# An antibody Fv against a glutaredoxin-like domain: interface notes

## The covered surface

The surface under study is a patch where acidic loop residues sit beside greasy helix faces. It belongs to a glutaredoxin-like domain from *Aliicoccus persicus*, and the binder is an antibody Fv. All structures and binding effects here are computed by a model; none is measured.

Target sequence: MKLNFYTRNNCMNCDDGEIQLALALEDYPDVIVEKIDIDTSDALLQKYMLEVPVVEHRGKVIQYGQIDFVTILEYVEKNI

Starting design, heavy then light chain: VH: EVKLVESEGGLVQPGSSMKFSCTASGFTFSDRRMAWVRQVPGKGLEWVANILGELGPPDYLDSLKSRFIISRDNAKNILYLQMSSLKSEDTATYYCARFSRRKGLDYWGQGTTLTVSS VL: DIVMTQSQKFMSTSVGDRVSVTCKASQNVGRFVAWYQQKPGQSPKALIYSISKRASGVPDRFTGSGSGTDFTLTINNVQSEDLAYFCQQFFNLSSTFGGGTKLEIK

In silico complex, binder last:
């Protein structure tokens, strides 16, 4: 399983979200997280600038804005 | 099978330092958060510290963070607790434990006893 | 910090009884609650997790219940030993324990 984590620098919710994502995955070390800085792409900025941080799996947004480890953990458990 | 084995306990004087180790086997140690929990004789369980598998700062009981250091050696599968400026109130049995996000502390060592007495 | 309160430090009971040990969290901890059993001179042992799920090898006379902030461990057919039971929340990184409840078997 691979999750995309769309983020940017100087973003408190993004920093909090990264912590929450790590907490959700403690029992799932084989789940890969790809951290993607939206500031590297105008297309990503247009798509996610108002939503970051965004956790996504196979094109589906699992959670955005305020990430909590419970939501992510429940998704991983059901889909792994 | 999961095993956690703490190093031998001891009797020390106030102001001394002591280091406990915990040797882990039966699981991928570097993937797991580990914890130290202590129990003062006749009292309940008290979380001391935890440390994430690969990265992240350790976290401590606030009253202990100036004197206690949790660390790990993932190559040797060893968890450590370094204790300094020891006080009589640090007299307790110290347990090494493995954390699961789902299950809490799912495996515990046998415990090791620190006695701080003049 | 989230405070876990076990209001009964001691409970008198007899072999074969049904007893309930309670635990109250100072805020909602979801399902991130566990119960531990400790026998005299031994380390704690995992008993119940996720409110109501039994750890491996735990007999069905132990049941867990509750939600939100109020949690109960029910012990059917109490056995002849002085035993202590602790609740724990692990919603936060600073996970905390209840003060413990010791059964006094008559």
């Amino acid at each position: 399983m691979k999750l995309n984590f769309y983020t940017r620098n100087n973003c408190m919710n993004c920093d909090d979200g990264e912590i929450q994502l790590a907490l959700a995955l403690e029992d799932y070390p084989d789940v890969i997280v790809e951290k993607i800085d939206i500031d590297t792409s105008d297309a990503l900025l247009q798509k996610y600038m108002l939503e970051v941080p965004v956790v996504e799996h196979r094109g589906k947004v699992i959670q955005y804005g305020q990430i909590d480890f419970v939501t992510i953990l429940e998704y991983v458990e059901k889909n792994i | 099978e999961v095993k956690l084995v703490e190093s031998e306990g001891g009797l020390v004087q106030p102001g001394s330092s002591m280091k406990f180790s915990c040797t882990a086997s039966g699981f991928t140690f570097s993937d797991r958060r580990m914890a130290w929990v202590r129990q003062v004789p006749g009292k309940g369980l008290e979380w001391v510290a935890n440390i994430l598998g690969e990265l992240g700062p350790p976290d401590y009981l606030d009253s202990l963070k100036s004197r206690f250091i949790i660390s790990r050696d993932n190559a040797k599968n060893i968890l450590y607790l370094q204790m300094s400026s020891l006080k009589s109130e640090d007299t307790a049995t110290y347990y090494c434990a493995r954390f699961s996000r789902r299950k809490g502390l799912d495996y515990w060592g046998q415990g090791t006893t620190l006695t701080v007495s003049s | 910090d989230i405070v876990m309160t076990q209001s009964q430090k001691f409970m008198s009971t007899s072999v074969g009884d049904r007893v309930s040990v309670t635990c109250k969290a100072s805020q909602n901890v979801g399902r991130f609650v566990a119960w531990y059993q400790q026998k005299p001179g031994q380390s704690p042992k995992a008993l119940i997790y996720s409110i109501s799920k039994r750890a491996s090898g735990v007999p069905d006379r132990f049941t867990g219940s509750g939600s939100g902030t109020d949690f109960t461990l029910t012990i059917n057919n109490v056995q002849s030993e002085d035993l202590a039971y602790f609740c724990q929340q692990f919603f936060n990184l600073s996970s905390t324990f209840g003060g413990g409840t010791k059964l006094e078997i008559k």

Binder residues carry the prefix H: or L:, numbered sequentially along each chain; residues without a prefix belong to the target. The loop offers Glu26, Asp27, Tyr28 and Pro29. The helices offer Glu18, Ile19, Ala22, Leu23, Phe69, Val70, Leu73 and Glu77.

In the starting model, H:Arg33 and H:Arg101 form salt bridges with Glu26, while H:Arg102 and L:Arg31 do so with Glu77. L:Phe32 and L:Phe91 cover the greasy helix around Phe69.

## CDR-H1 and CDR-H3 at the acidic loop

The first mutant carries H:R33H, in CDR-H1. It is predicted to be strongly deleterious, and the best design so far is still the starting one. H:Arg33 holds a salt bridge with Glu26; with His, the model gives no dependable placement, so no new contacts can be read. A likely reason is that His is smaller and mostly uncharged at neutral pH, a poor substitute opposite an acid.

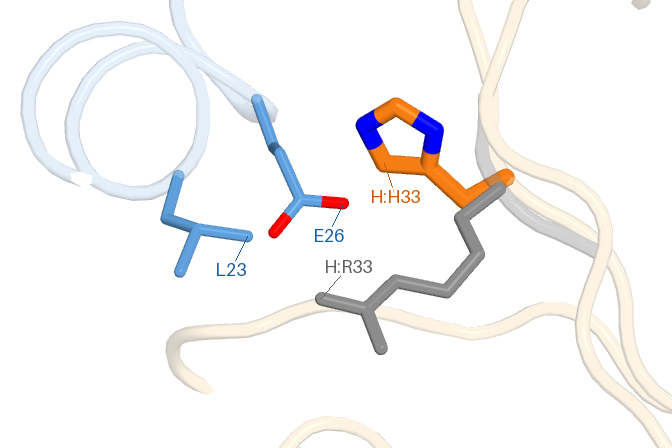
Close-up of H:R33H laid onto the earlier design's pose, with the old side chain gray, the new one orange and target residues Leu23 and Glu26 blue. Dashes in these pictures mark polar contacts in a single prediction; the text follows the consensus of the predictions, so the two can differ.

The next mutant joins H:S100N in CDR-H3 + L:L93V in CDR-L3. It comes out far behind in the prediction and is not carried forward. H:Ser100 hydrogen-bonds to Asp27, and L:Leu93 only grazes Leu23. The mutant's own placement is uncertain. Asn is polar too, and Val is still greasy, so the contacts do not explain the size of the loss, nor which mutation causes it.

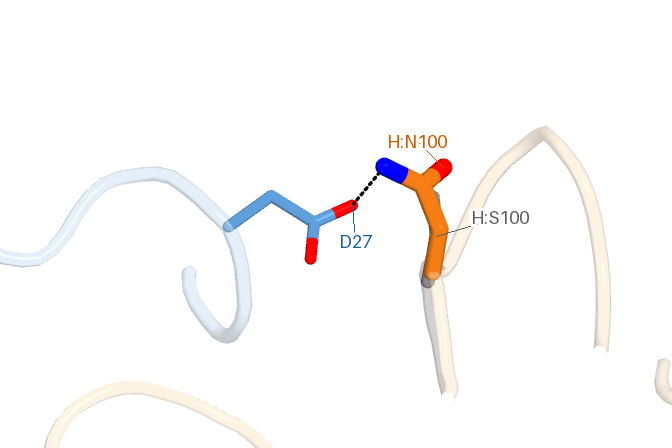
Close-up of H:S100N near target residue Asp27.

## CDR-H2, CDR-L3 and the tip of CDR-H3

H:E54Y + L:N92G changes one residue in CDR-H2 and one in CDR-L3. The pair is predicted to be beneficial and becomes the best design so far. Neither original residue has a steady target contact. H:Tyr54 has none either, while L:Gly92 lightly touches Leu23 and Phe69. Removing a negative charge from a binder that faces an acidic surface may help, but the two mutations are not separated.

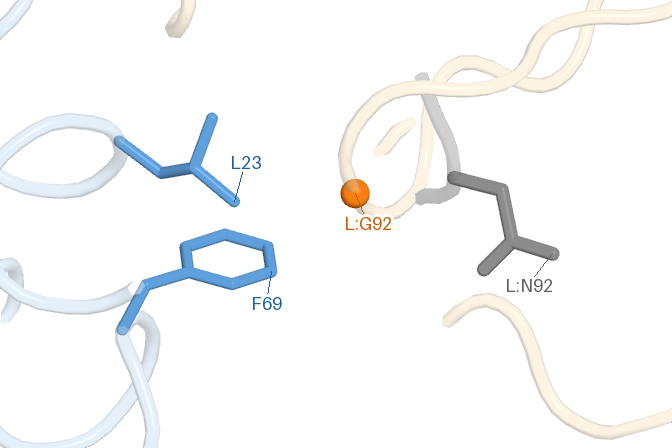
Close-up of L:N92G near target residues Leu23 and Phe69.

H:R33Y + H:R101N is predicted to bind far worse, so the best design stays as it is. Both arginines form salt bridges with Glu26; H:Arg101 also makes a backbone hydrogen bond to Asp27 and lies against Phe69 and Leu73. The mutant has no reliable modelled placement. The pair gives up two positive charges beside Glu26, a plausible cause of the loss, though neither mutation can be blamed alone.

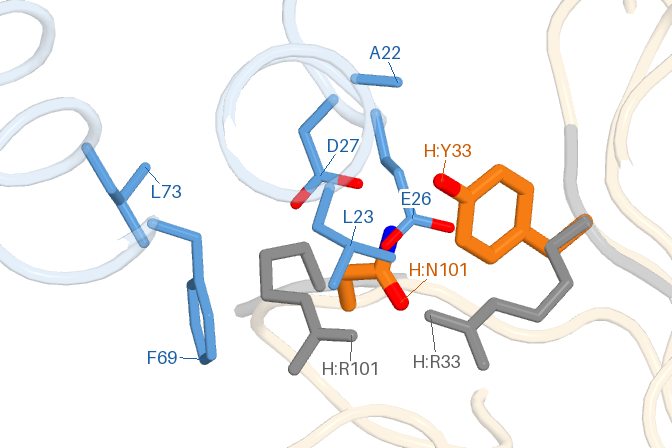
Close-up of H:R33Y and H:R101N laid onto the earlier design's pose, with target residues Ala22, Leu23, Glu26, Asp27, Phe69 and Leu73.

H:S100K, tested alone, is predicted to be advantageous and is carried forward. The hydrogen bond from H:Ser100 to Asp27 gives way to a light touch by H:Lys100. Around it, H:Arg32 gains a salt bridge with Asp27, and H:Leu52 and H:Arg101 now pack against Glu26. In exchange, H:Arg102 loses its backbone hydrogen bond to Asp27, and L:Arg31 its salt bridge with Glu77. An added positive charge probably suits this acidic loop even without a close contact.

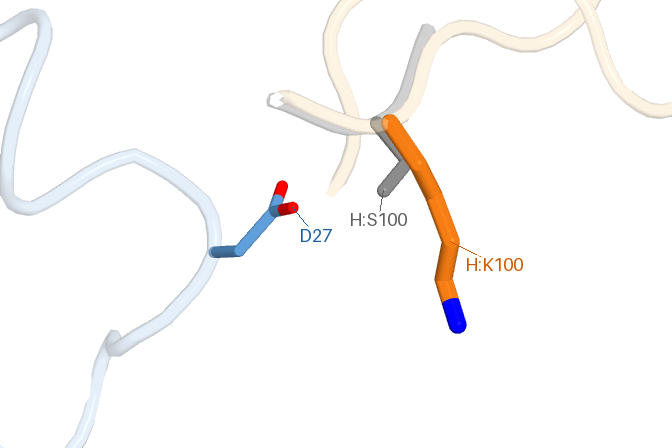
Close-up of H:S100K near target residue Asp27.

## CDR-H1 beside Pro29, and position H:102

H:D31E, in CDR-H1, is predicted to be neutral and is not adopted. Both the original Asp and the new Glu rest against Pro29. The charge is unchanged and the side chain only slightly longer, which probably accounts for the small effect.

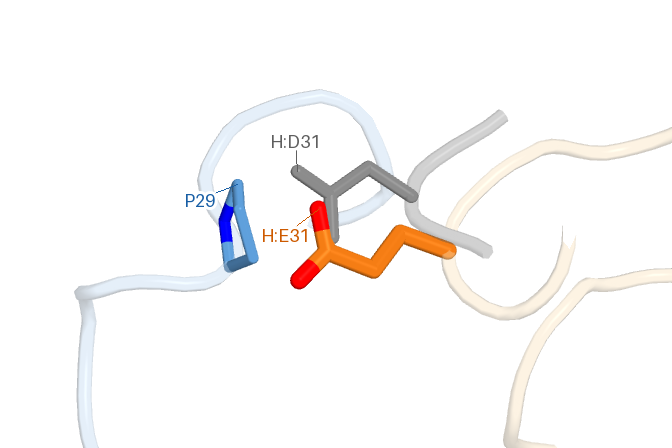
Close-up of H:D31E near target residue Pro29.

H:D31E + H:R102K also comes out about level in the prediction, leaving the best design unchanged. H:Glu31 keeps its place on Pro29. H:Arg102 packs against Leu73 and forms a salt bridge with Glu77; H:Lys102 instead makes a backbone hydrogen bond to Asp27 and a hydrogen bond to Tyr28. The side chain of H:Arg32 now reaches the backbone of Glu26, and L:Phe91 meets Val70, while H:Arg101 no longer packs on Glu26. These gains and losses may roughly cancel.

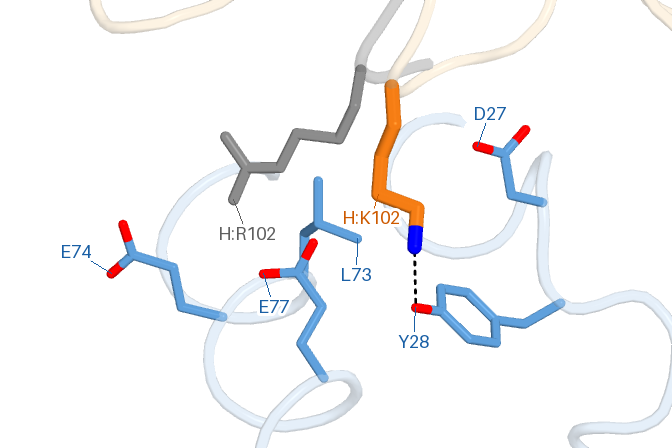
Close-up of H:R102K with target residues Asp27, Tyr28, Leu73, Glu74 and Glu77.

H:R32K + H:G56E + H:R102P + L:A55V is predicted to be severely damaging and is dropped. In the best design so far, H:Arg32 pairs with Asp27 and H:Arg102 with Glu77; H:Gly56 and L:Ala55 have no steady contact. The model cannot place the mutant with confidence. Pro has no charge to offer Glu77, which may contribute, but four mutations share the result.

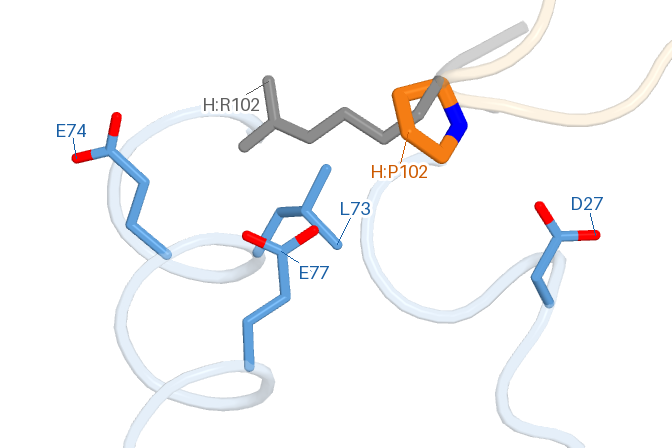
Close-up of H:R102P with target residues Asp27, Leu73, Glu74 and Glu77.

## The helix face shared by both chains

H:R102G + L:F32Y is predicted to bind worse, and the best design is kept. H:Gly102 makes a backbone hydrogen bond to Asp27 but loses the contacts with Leu73 and Glu77. L:Phe32 covers Phe69, Val70 and Leu73; L:Tyr32 keeps all but Val70, which L:Phe91 now meets. H:Arg32 also gains a side-chain hydrogen bond to the backbone of Glu26. The lost charge opposite Glu77 is a likely factor, though the pair is not separated.

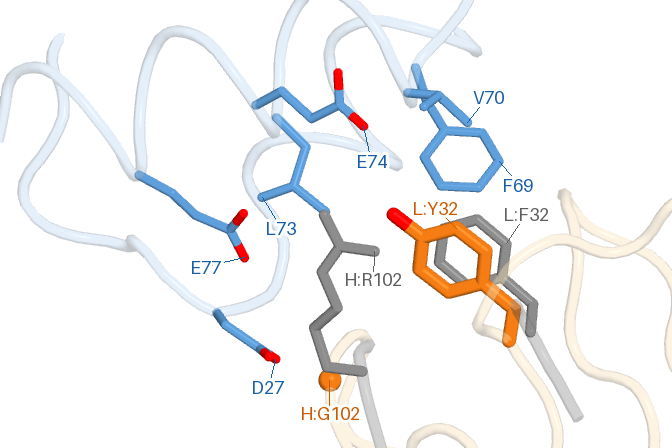
Close-up of H:R102G and L:F32Y with target residues Asp27, Phe69, Val70, Leu73, Glu74 and Glu77.

H:R33K + H:F99L + H:R101K + L:F32L falls far behind in the prediction and is rejected. The original residues hold Glu26 through H:Arg33, H:Phe99 and H:Arg101, and the greasy helix through H:Arg101 and L:Phe32. No trustworthy placement emerges for the mutant. Lys preserves charge and Leu preserves greasiness, so those properties alone may not be enough here; the group does not show which swap matters.

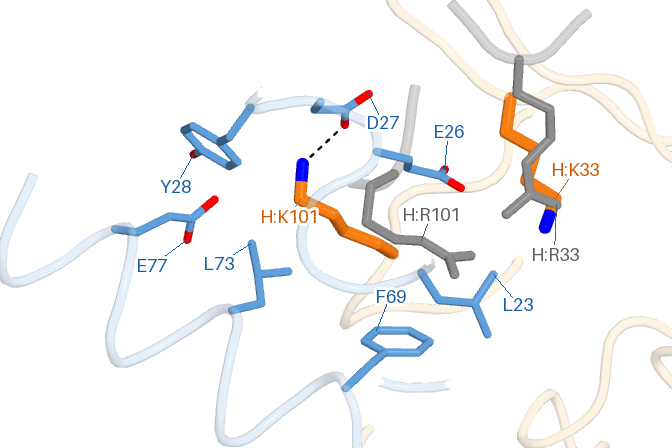
Close-up of H:R33K and H:R101K with target residues Leu23, Glu26, Asp27, Tyr28, Phe69, Leu73 and Glu77.

H:R33Y + H:F99K + H:K100E + L:G92M is predicted to be highly deleterious, so nothing is carried forward. H:Arg33 and H:Phe99 sit at Glu26, H:Lys100 lightly meets Asp27, and L:Gly92 brushes Leu23 and Phe69. The new contacts are unresolved. Glu at H:100 would place like charges near each other at Asp27, one possible contributor among four.

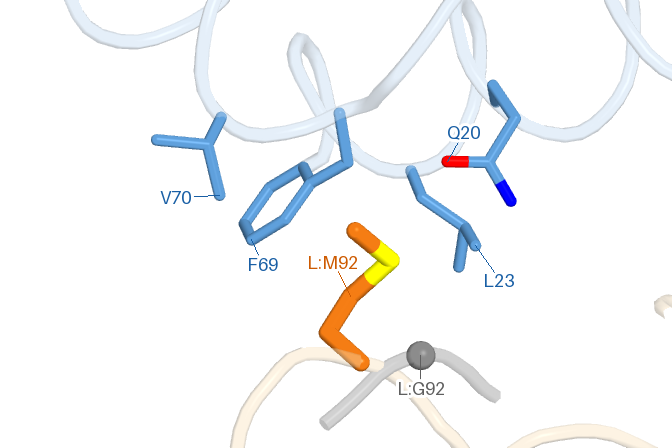
Close-up of L:G92M with target residues Gln20, Leu23, Phe69 and Val70.

## CDR-H3 between Asp27 and Glu77

H:R102K on its own is predicted to be neutral, and the best design so far stands. H:Lys102 gives up Leu73 and Glu77, packs against Asp27 and makes a backbone hydrogen bond to it. L:Arg31 takes up a salt bridge with Glu77, and the H:Arg32 side chain hydrogen-bonds to the backbone of Glu26. H:Leu52 and H:Arg101 stop packing on Glu26. Keeping a positive charge at this position plausibly limits the cost.

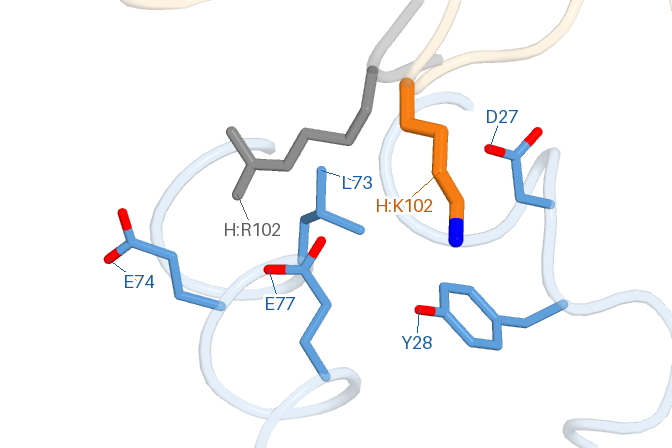
Close-up of H:R102K alone, with target residues Asp27, Tyr28, Leu73, Glu74 and Glu77.

H:R33Q + H:R101P + L:F32R + L:F91P is predicted to bind far worse and is discarded. The first two positions supply salt bridges to Glu26; the light-chain pair covers Phe69, with L:Phe32 also reaching Val70 and Leu73. The mutant's placement is not dependable. Losing charge beside Glu26 while putting Arg against a greasy patch is a likely mismatch, but the contributions are unresolved.

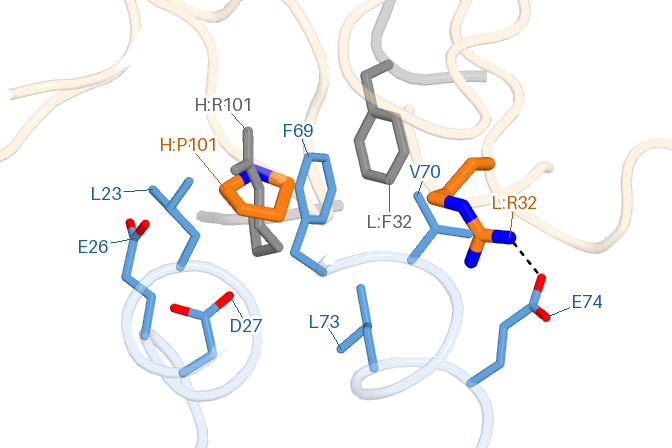
Close-up of H:R101P and L:F32R with target residues Leu23, Glu26, Asp27, Phe69, Val70, Leu73 and Glu74.

H:R101H + H:R102I is predicted to be strongly damaging, and the best design remains in place. H:His101 keeps its packing on Glu26 and Phe69 and its backbone hydrogen bond to Asp27, but not the salt bridge with Glu26. H:Ile102 only skims Leu73. L:Arg31 now pairs with Glu77 and L:Phe91 meets Val70, yet H:Asp31 leaves Pro29, and H:Leu52 and H:Phe99 leave Glu26. The loss of positive charge at both positions probably outweighs the new contacts.

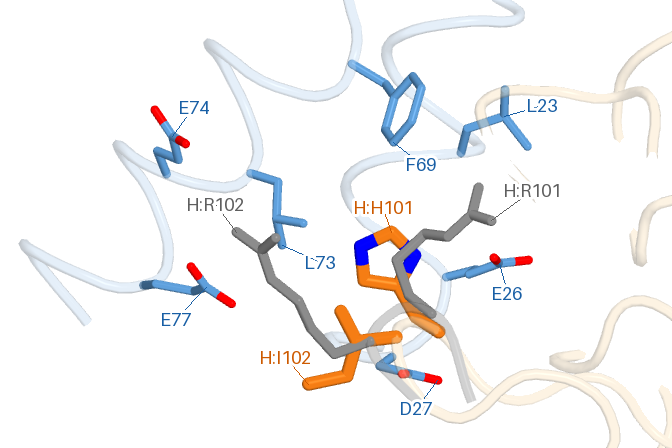
Close-up of H:R101H and H:R102I with target residues Leu23, Glu26, Asp27, Phe69, Leu73, Glu74 and Glu77.

H:G53N + H:P57V + H:R102K + L:S94K is predicted to be beneficial and becomes the best design so far. H:Val57 packs on Ile19, where H:Pro57 has no steady contact; H:Asn53 and L:Lys94 gain none. H:Lys102 keeps the Glu77 salt bridge, contacts Tyr28 and makes a backbone hydrogen bond to Asp27. H:Tyr54 now hydrogen-bonds to Glu18, H:Leu52 moves from Glu26 to Leu23, and the H:Arg32 side chain reaches the backbone of Glu26. H:Arg101 loses only its packing on Glu26. Since H:R102K alone is neutral, the gain likely needs the other mutations, with the greasy Val–Ile contact one candidate.

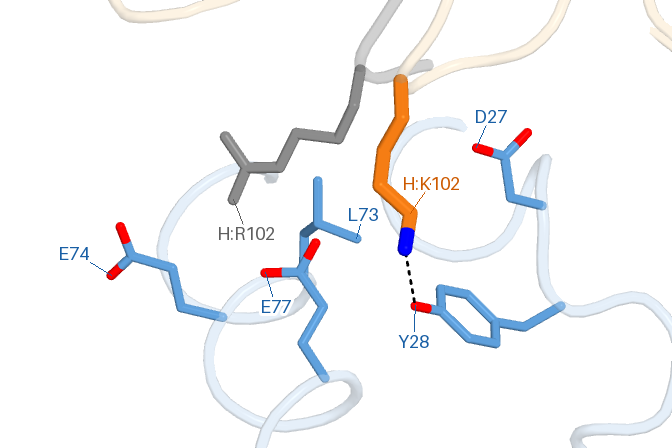
Close-up of H:R102K within the four-mutation mutant, with target residues Asp27, Tyr28, Leu73, Glu74 and Glu77.

## The assembled interface

This last mutant is the overall best, and is predicted to bind far better than the starting design. It combines H:G53N + H:E54Y + H:P57V + H:S100K + H:R102K + L:N92G + L:S94K.

Final design, heavy then light chain: VH: EVKLVESEGGLVQPGSSMKFSCTASGFTFSDRRMAWVRQVPGKGLEWVANILNYLGVPDYLDSLKSRFIISRDNAKNILYLQMSSLKSEDTATYYCARFKRKKGLDYWGQGTTLTVSS VL: DIVMTQSQKFMSTSVGDRVSVTCKASQNVGRFVAWYQQKPGQSPKALIYSISKRASGVPDRFTGSGSGTDFTLTINNVQSEDLAYFCQQFFGLKSTFGGGTKLEIK

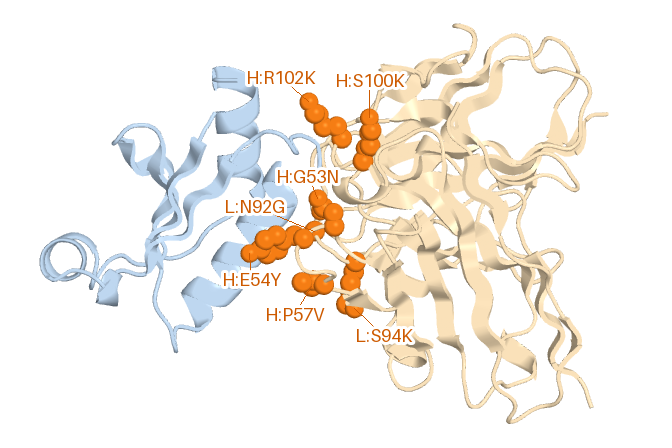
The whole final complex, target pale blue and binder pale orange, with the side chains that differ from the start as orange spheres.

## What this target wants from a binder

The predictions favor positive charge around the acidic loop. Arg at H:33 has the clearest support: His alone is strongly deleterious, and Tyr, Lys and Gln appear only in failing combinations. Arg at H:101 is also worth keeping, though its replacements are never tested alone. Lys at H:100 is favored by a single-mutation test. At H:102, Arg and Lys are predicted to be interchangeable, while Gly, Pro and Ile occur only in losing groups.

On the helices, the predictions favor aromatic side chains at L:32 and L:91, with Phe the safest choice, and a small greasy residue at H:57 beside Ile19, though that benefit is not isolated. Tyr at H:54 and Gly at L:92 arrive together, so their credit is shared. H:31 tolerates either acid beside Pro29. What to avoid, on this evidence, is stripping positive charge from the residues facing Glu26, Asp27 and Glu77, adding negative charge there, or placing charge against Phe69, Val70 and Leu73.